The target is an HTH arsR-type domain-containing protein from Cellulosimicrobium, possibly just one domain of it: MLHALADPSRLAIVHLLTGAERRVVDLTRELGLAQSTVSAHLTTLRDVGVVAVRREGRSSWYRLVRPEVAHLLADAEHVALAP

The starting antibody Fv has heavy (HC) and light (LC) chains, each numbered sequentially: VH: QVQLQQSDAELVKPGASVKISCKASGYTFTDSNIHWAKQKPEQGLEWIGYIDPEDGETKYNEKFKGKATLTADKSSSTAYMQLNSLTSEDSAVYFCKRNGSGHWGQGTTLTVSS VL: DIQMTQSPASLSVSVGETVTITCRASENINGFLAWYQQKQGKSPQLLVYAAHYLADGVPSRFSGSGSGTQYSLKINSLQSEDFGSYYCQHSYDDPSTFGGGTRLEIK

Folding the sequences together gives this model.
């Protein structure tokens, strides 16, 4: 888990998922990243149990498994980005 | 703030059609699917279907295929549900709901009466 | 289609009691389950999302639990404003079906 949260883009994804489910297209728009990059980050986060996915139509929707991860994320971001 | 404002109650005769509107505000309309549900008096909620306002993709509960038609107008941020060939069994409150959140319209009461 | 079986259909209880309402899904829904409260004549209001988490403004006497196919809503120390109807809904896959509902009445 901590290793997966040591990436600034993955931290940003977790922040965007706080309080709301989001599609991949919504995350790519907000982050200005390629869809394949966002999808790879979401796969990493899902594999370590940080996010879950559901289908509706042809879209996949992501949520945090635990909304309190935002507090853990803030602490991990501080440690991970320190000089 | 997110708001879903539905059209006013309707009193109609059997065999008619009705079109219920659901105007969205407080978010980007194309970011979420709009779901519709039916509730008869003293009964539970029944899922009708959804529309993706981005491209007009719809999915229906099999029970409502042919009864309900879902559309959306991006320019007015409004979703619509048309109900055809109305009978007394269609008398209910109808709700729209934004997917991915807890926001519901206030409901539209439809009464089908001779 | 994923079927949601909600029980009990109705309950008659007193203020101060503890109530548990259950939903069983016909397939694993991976915690993509919401609980709604509906007062008579009103639209449903979100209580619990993602099976476990309280929506903003919901009192802590409400709690959601469960995983896989089995989910529960618990109301501790029931208050007079808690009477009404309760529904579960999964959002795991299409169609997003509802449980049959539970009517919670004053004994």
């Amino acid at each position: 888990m901590l290793h997966a949260l040591a990436d600034p883009s993955r931290l940003a994804i977790v922040h965007l998922l706080t309080g709301a489910e989001r599609r991949v297209v919504d995350l790519t728009r907000e982050l200005g990243l390629a869809q394949s990059t966002v999808s790879a980050h979401l796969t990493t986060l899902r594999d370590v149990g940080v996010v879950a996915v559901r289908r509706e139509g042809r879209s996949s929707w992501y949520r945090l498994v635990r909304p309190e991860v935002a507090h853990l994320l803030a602490d991990a971001e501080h440690v991970a980005l320190a000089p | 703030q997110v708001q879903l404002q539905q059209s006013d109650a309707e009193l109609v005769k059997p065999g008619a059609s009705v079109k219920i509107s659901c105007k969205a505000s407080g978010y980007t309309f194309t970011d979420s699917n709009i779901h519709w549900a039916k509730q008869k008096p003293e009964q539970g909620l029944e899922w009708i279907g959804y529309i993706d306002p981005e491209d007009g993709e719809t999915k229906y509960n099999e029970k409502f295929k042919g009864k309900a038609t879902l559309t959306a107008d991006k320019s007015s941020s409004t979703a619509y549900m048309q109900l055809n060939s109305l009978t007394s069994e269609d008398s209910a409150v109808y709700f729209c709901k934004r997917n991915g959140s807890g926001h519901w319209g206030q409901g539209t009461t439809l009464t089908v009466s001779s | 289609d994923i079927q949601m079986t909600q029980s009990p259909a109705s309950l008659s209880v007193s203020v101060g009691e503890t109530v548990t309402i259950t939903c069983r899904a016909s397939e694993n829904i991976n915690g993509f389950l919401a609980w709604y409260q509906q007062k008579q004549g009103k639209s449903p209001q979100l209580l619990v999302y993602a099976a476990h988490y309280l929506a903003d403004g919901v009192p802590s006497r409400f709690s959601g639990s469960g995983s896989g196919t089995q989910y529960s809503l618990k109301i501790n120390s029931l208050q007079s404003e808690d009477f009404g109807s309760y529904y579960c809904q999964h959002s795991y896959d299409d169609p997003s079906t509802f449980g049959g509902g539970t009517r919670l009445e004053i004994k």

All structures and binding effects here are model predictions, and experiments might show otherwise.

What does HC p.Thr30Gln + LC p.Ala50Glu + LC p.Tyr53Asp do to the starting design, our first reference? The variant ranks lower. In CDR-L2, Ala50 originally rests against target Arg63 and Tyr53 against target Pro67, while HC Thr30 grazes target Arg23. Acids may suit these packing sites poorly, but the variant has no reliable pose to confirm this.

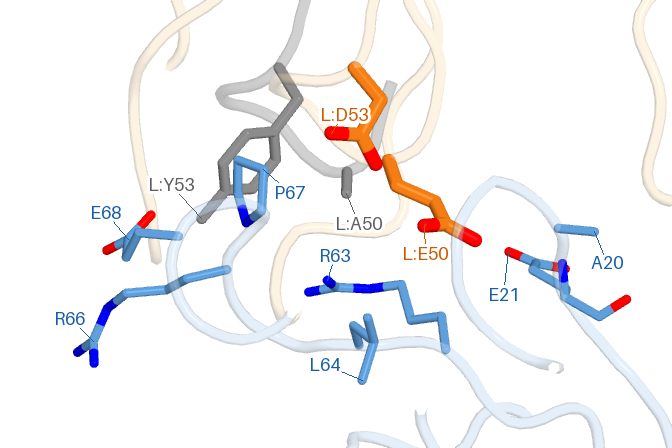
LC p.Tyr53Asp and p.Ala50Glu near target Arg63 and Pro67, with old side chains gray, new ones orange and target residues blue. Here and below, any dashes link polar atoms that lie close in one sampled model; some don't hold up in repeat predictions, and the text doesn't count them.

How does HC p.Ser32Asn + LC p.Asn30Glu + LC p.Phe32Trp fare? The modelled interaction gets much stronger, making this the reference. In CDR-L1, Trp32 keeps phenylalanine's contacts with target Ala52, Val53, Arg54 and Arg63, reaches Glu21, and hydrogen-bonds to the Val53 backbone. Its larger ring and indole NH plausibly help, though the mutations are not separated. LC Glu30 loses a backbone hydrogen bond to target Arg63, and HC Asn32 brushes target Trp61.

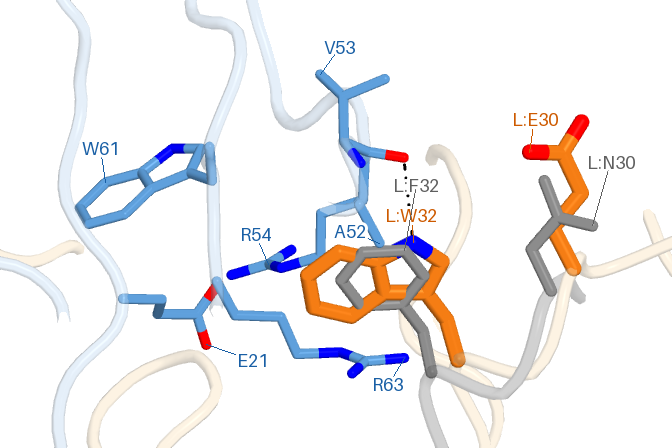
LC p.Phe32Trp and p.Asn30Glu beside target Glu21, Val53 and Arg63.

What follows from HC p.Asp31Glu + HC p.Asn33Arg + LC p.Tyr49Leu? By the model, this variant is far less likely to bind, and its placement is uncertain. In the reference, HC Asp31 pairs with target Arg29, HC Asn33 hydrogen-bonds to target Glu56, and LC framework Tyr49 touches target Pro67. Arginine complements Glu56 in charge but may be too long here.

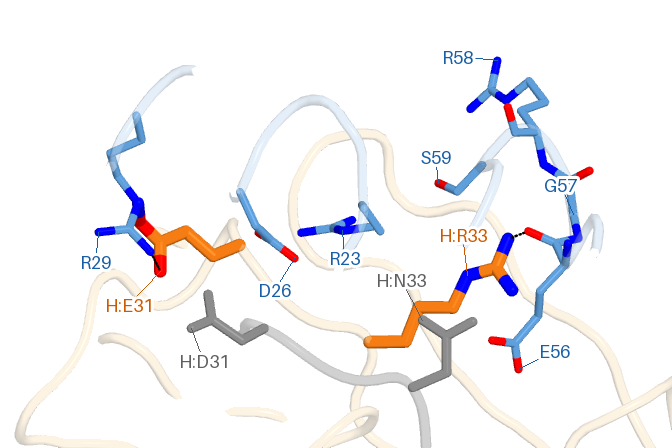
HC p.Asp31Glu and p.Asn33Arg near target Asp26, Arg29 and Glu56.

Where does LC p.Tyr53Asp + LC p.Ser91Thr + LC p.Tyr92Trp rank? Far below the reference. Asp53 still touches target Pro67 but loses tyrosine's contact with Arg66 and hydrogen bond to the Val65 backbone. In CDR-L3, Thr91 keeps a backbone hydrogen bond to target Arg54, while Trp92 trades a backbone pairing with Arg55 for contact with Arg54. Either lost bond could contribute.

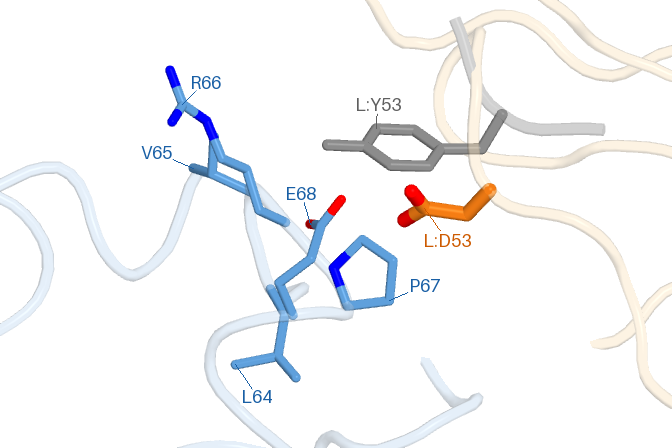
LC p.Tyr53Asp beside target Val65, Arg66 and Pro67.

What happens with HC p.Asn33Phe + HC p.Asn99Arg + LC p.Tyr53Asn? The modelled interface deteriorates sharply. Arg99 in CDR-H3 gains salt bridges to target Glu21 and Glu56, but HC Phe33 cannot hydrogen-bond to Glu56. LC Asn53 and Trp32 lose their bonds to the target's Val65 and Val53 backbones, respectively. The new charge pairs apparently do not compensate.

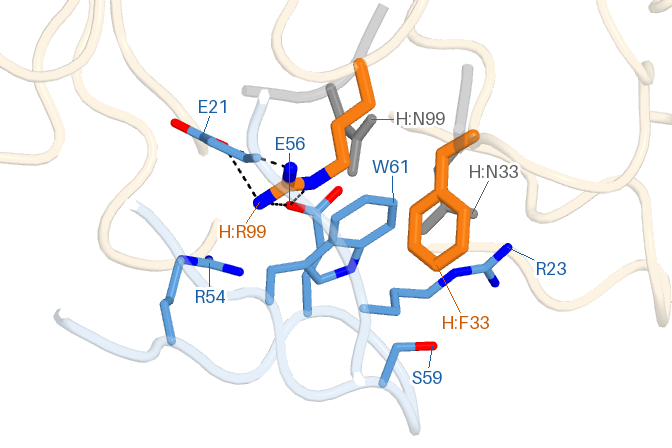
HC p.Asn99Arg and p.Asn33Phe near target Glu21, Glu56 and Trp61.

What is the effect of HC p.Thr30Ser + HC p.Asp55Asn + LC p.Asp94Thr? The combination is predicted to be harmful. Neutral Asn55 in CDR-H2 forfeits the salt bridge to target Arg58. LC Thr94 loses aspartate's contact with target Glu56 and hydrogen bond to the Gly57 backbone, and HC Ser30 lets go of target Arg23. Both aspartates may help hold the target loop around Gly57.

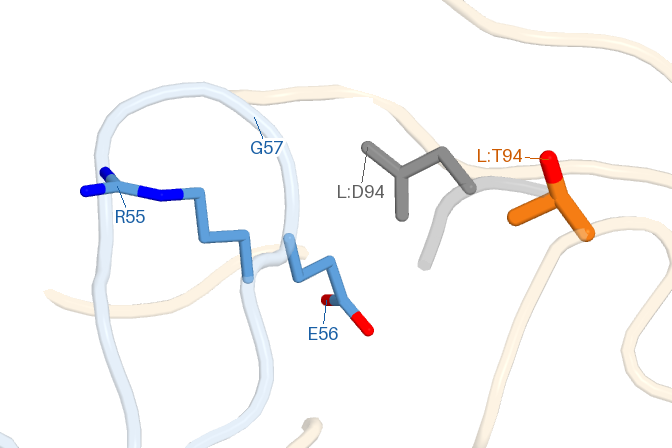
LC p.Asp94Thr beside target Arg55, Glu56 and Gly57.

How does HC p.Thr30Ser + LC p.Tyr49His + LC p.Tyr92Arg compare? The modelled interaction gets weaker. LC His49 leaves target Pro67 to hydrogen-bond with the Gly19 and Ala20 backbones, and HC Ser30 switches its backbone bond from target Arg23 to Arg58. LC Arg92 loses the pairing with target Arg55, perhaps because a positive charge is unwelcome near so many arginines.

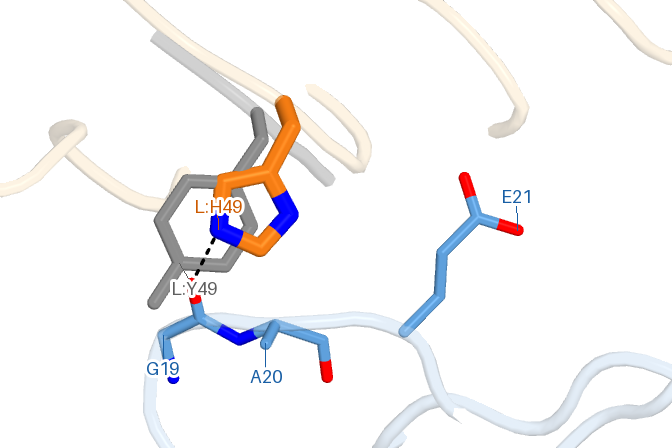
LC p.Tyr49His near target Gly19, Ala20 and Glu21, with the old binder laid onto the new pose.

What comes of HC p.His35Tyr + LC p.Ala50Trp + LC p.Ser91Leu? The modelled interface improves, and the variant becomes the reference. LC Trp50 extends alanine's contact with target Arg63 to Ala20, and HC Asp31 now pairs with target Arg23 instead of Arg29. The added aromatic surface may outweigh two losses: HC Tyr35 drops the hydrogen bond to target Glu56, and LC Leu91 only skims Arg54 and Arg55.

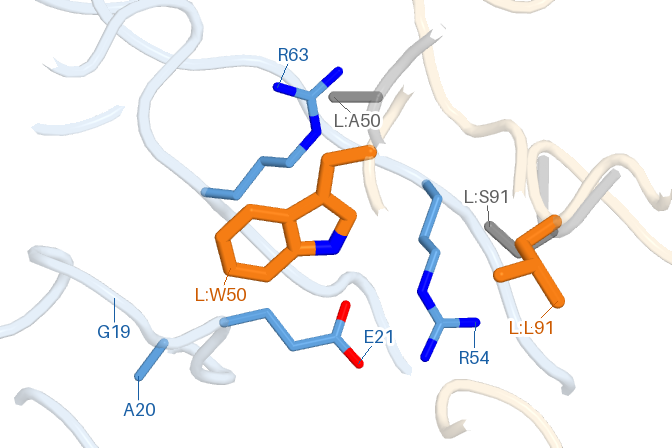
LC p.Ala50Trp and p.Ser91Leu near target Ala20, Arg54 and Arg63.

How does the model judge HC p.Asp31Ala + LC p.Gly31Leu + LC p.Leu91Tyr? The variant is predicted to be less likely to bind. HC Ala31 in CDR-H1 cannot form the salt bridge to target Arg23, a plausible cost. LC Leu31 loses glycine's faint contact with target Arg63. LC Tyr91 regains packing and a backbone hydrogen bond at target Arg54, without rescuing the combination.

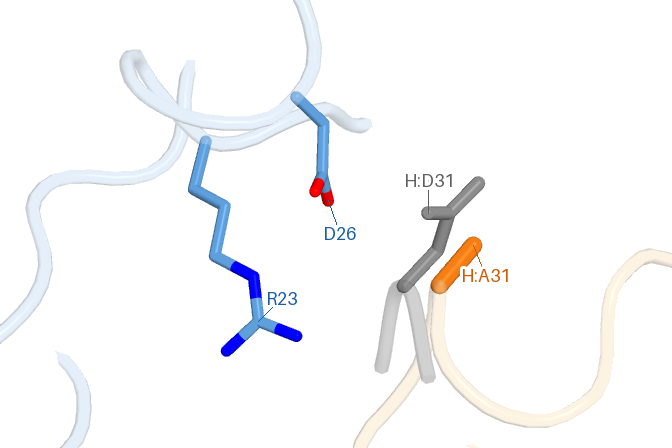
HC p.Asp31Ala near target Arg23 and Asp26, with the old binder laid onto the new pose.

What does LC p.Trp32Phe + LC p.Trp50Ala + LC p.Tyr92Leu bring? The variant ranks far lower. Phe32 lacks a donor for the target's Val53 backbone, and Ala50 no longer reaches target Ala20. Leu92 preserves the backbone pairing with target Arg55, so suspicion falls mainly on the missing tryptophans.

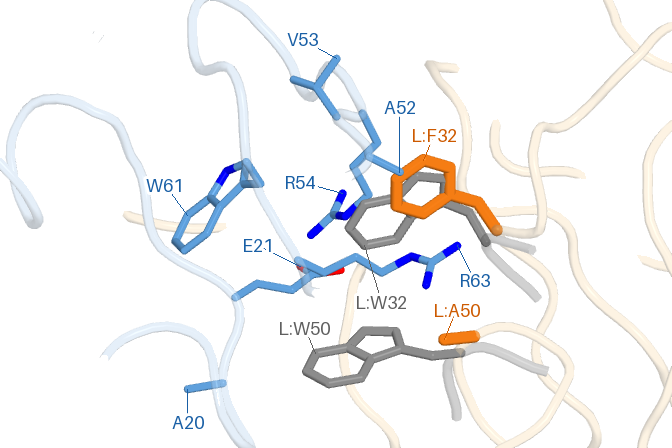
LC p.Trp32Phe and p.Trp50Ala near target Ala20, Val53 and Arg63.

What results from HC p.Tyr35His + HC p.Glu57Asp + HC p.Gly100Gln? Together they are predicted to be helpful and are carried into a new reference. His35 restores its hydrogen bond to target Glu56, although HC Asn33 and Asn99 lose theirs. In CDR-H3, Gln100 supplies a side chain that lies against target Glu21 and Trp61. His35 and Gln100 could each contribute, whereas HC position 57 has no lasting contact before or after.

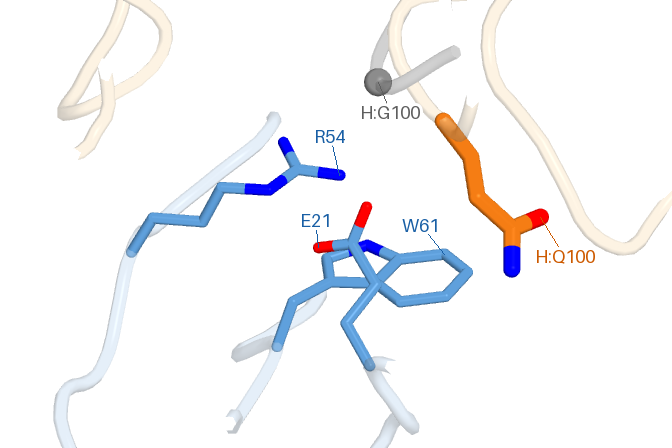
HC p.Gly100Gln beside target Glu21, Arg54 and Trp61.

How does HC p.Asn32Ser + HC p.Asn33Phe + LC p.Asp93Glu turn out? The modelled interface deteriorates. The shorter HC Ser32 loses contact with target Trp61, which may matter more than HC Phe33 adding Gly57 to its contact with Glu56. LC position 93 only grazes target Arg55 with either acid.

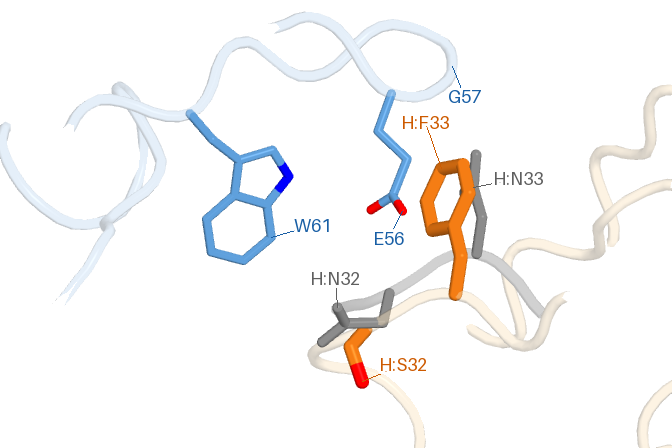
HC p.Asn33Phe and p.Asn32Ser near target Glu56, Gly57 and Trp61.

What about HC p.Asn33Lys + LC p.Trp32Val + LC p.Tyr92Leu? The model finds binding much less likely and settles on no dependable pose. Valine is probably too small to cover tryptophan's patch on target Glu21, Ala52, Val53, Arg54 and Arg63. Lysine at HC 33, beside target Glu56 in the reference, may also contribute, as may the change at LC 92.

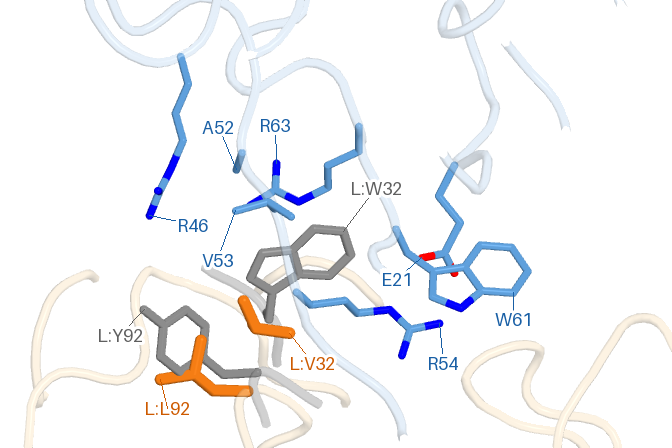
LC p.Trp32Val and p.Tyr92Leu near target Val53, Arg54 and Arg63, with the variant laid onto the earlier design's pose.

Where does HC p.Asp55Glu + HC p.Ser101His + LC p.Leu91Glu land? It ranks lower. HC Glu55 keeps its charge yet loses the salt bridge to target Arg58, suggesting that length matters. LC Glu91 makes a backbone hydrogen bond to target Arg54 but sits near the like-charged Glu21. HC His101 gains a bond to the target's Gly19 backbone, while HC Asp31 loses its pairing with Arg23.

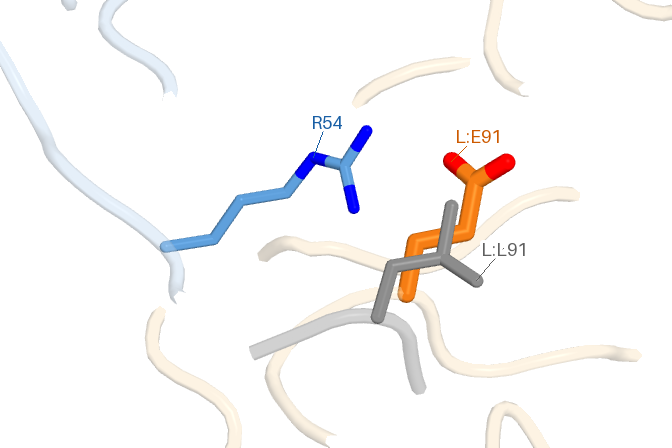
LC p.Leu91Glu beside target Arg54.

How does LC p.Trp32Phe + LC p.Trp50Ala + LC p.Asp93Glu perform? The modelled interaction gets far weaker. Phe32 loses target Glu21 and the Val53 hydrogen bond, Ala50 loses target Ala20 and Glu21, and HC Gln100 also leaves Glu21. Glu93 remains peripheral. This second large drop with the same two reversions implicates the tryptophans as a pair, without apportioning the effect.

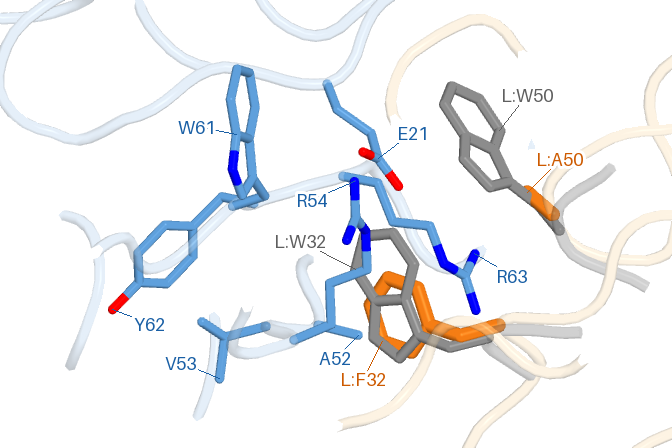
LC p.Trp32Phe and p.Trp50Ala near target Glu21, Val53 and Arg63.

What does HC p.His35Gln + HC p.Tyr50Leu + LC p.Tyr53His change? The set is predicted to be harmless, ranking about level with the reference, which stays. HC Gln35 preserves the hydrogen bond to target Glu56, and HC Leu50 touches Glu56 as well as Gly57. LC His53 loses target Pro67, possibly offset by new hydrogen bonds from HC Asn33 to Glu56.

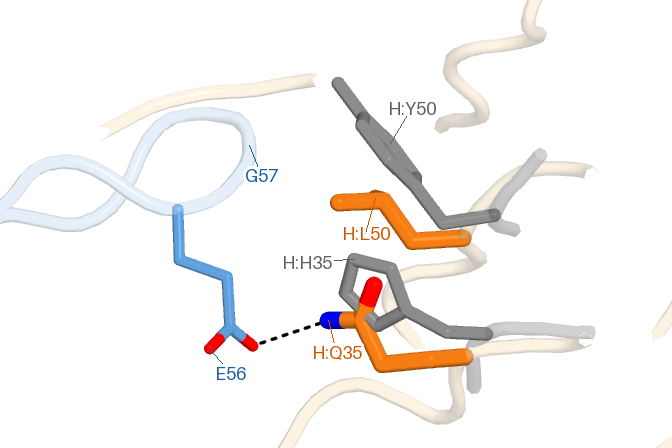
HC p.Tyr50Leu and p.His35Gln beside target Glu56 and Gly57.

What is the outcome of HC p.Thr30Met + LC p.Trp32Tyr + LC p.Leu91Glu? The modelled interface deteriorates greatly. LC Tyr32 keeps the hydrogen bond to target Val53 but misses Glu21, so that bond alone seems insufficient. LC Glu91 makes a backbone bond to target Arg54, and HC Met30, like threonine, only brushes Arg23. HC Asn32 and Gln100 both lose target Trp61, which may share the blame.

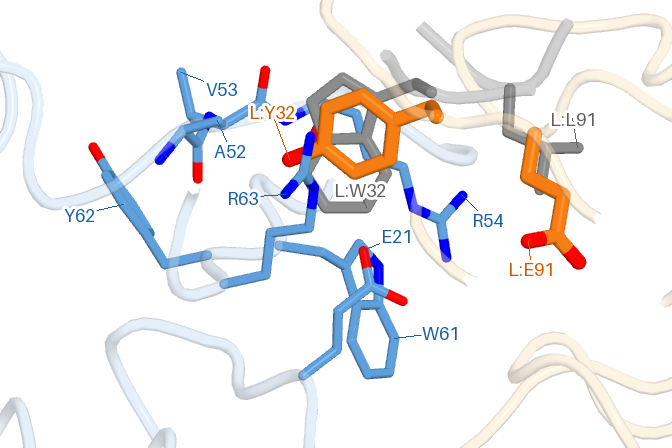
LC p.Trp32Tyr and p.Leu91Glu near target Glu21, Val53 and Arg54.

The best design overall is the reference produced by HC p.Tyr35His + HC p.Glu57Asp + HC p.Gly100Gln. It ranks far above the start and has a confidently predicted interface: VH: QVQLQQSDAELVKPGASVKISCKASGYTFTDNNIHWAKQKPEQGLEWIGYIDPEDGDTKYNEKFKGKATLTADKSSSTAYMQLNSLTSEDSAVYFCKRNQSGHWGQGTTLTVSS VL: DIQMTQSPASLSVSVGETVTITCRASENIEGWLAWYQQKQGKSPQLLVYWAHYLADGVPSRFSGSGSGTQYSLKINSLQSEDFGSYYCQHLYDDPSTFGGGTRLEIK

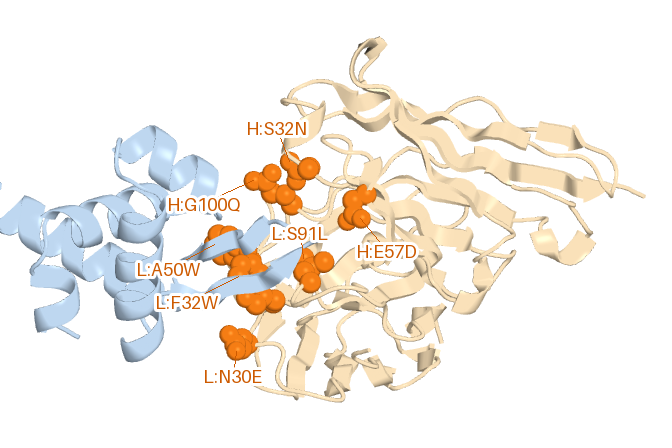
The whole final complex, with the target pale blue, the binder pale orange and side chains that differ from the start as orange spheres.

The predictions favor, above all, two tryptophans. LC Trp32 covers the target strand from Ala52 to Arg54 and hydrogen-bonds to its backbone, while LC Trp50 spans target Ala20, Glu21 and Arg63. They also favor acids facing target arginines: HC Asp31 at Arg23, HC Asp55 at Arg58 and LC Glu30 at Arg46. A neutral donor at HC 35, histidine or glutamine, suits target Glu56, and HC Asn32 and Gln100 supply contact with target Trp61. LC Tyr92 and Asp94 hold the target backbone at Arg55 and Gly57.

The predictions argue against smaller residues at LC 32 and 50, bulky or positive ones at HC 33, aspartate or asparagine at LC 53, and glutamate at LC 91. Because every variant combines mutations, these preferences remain inferences.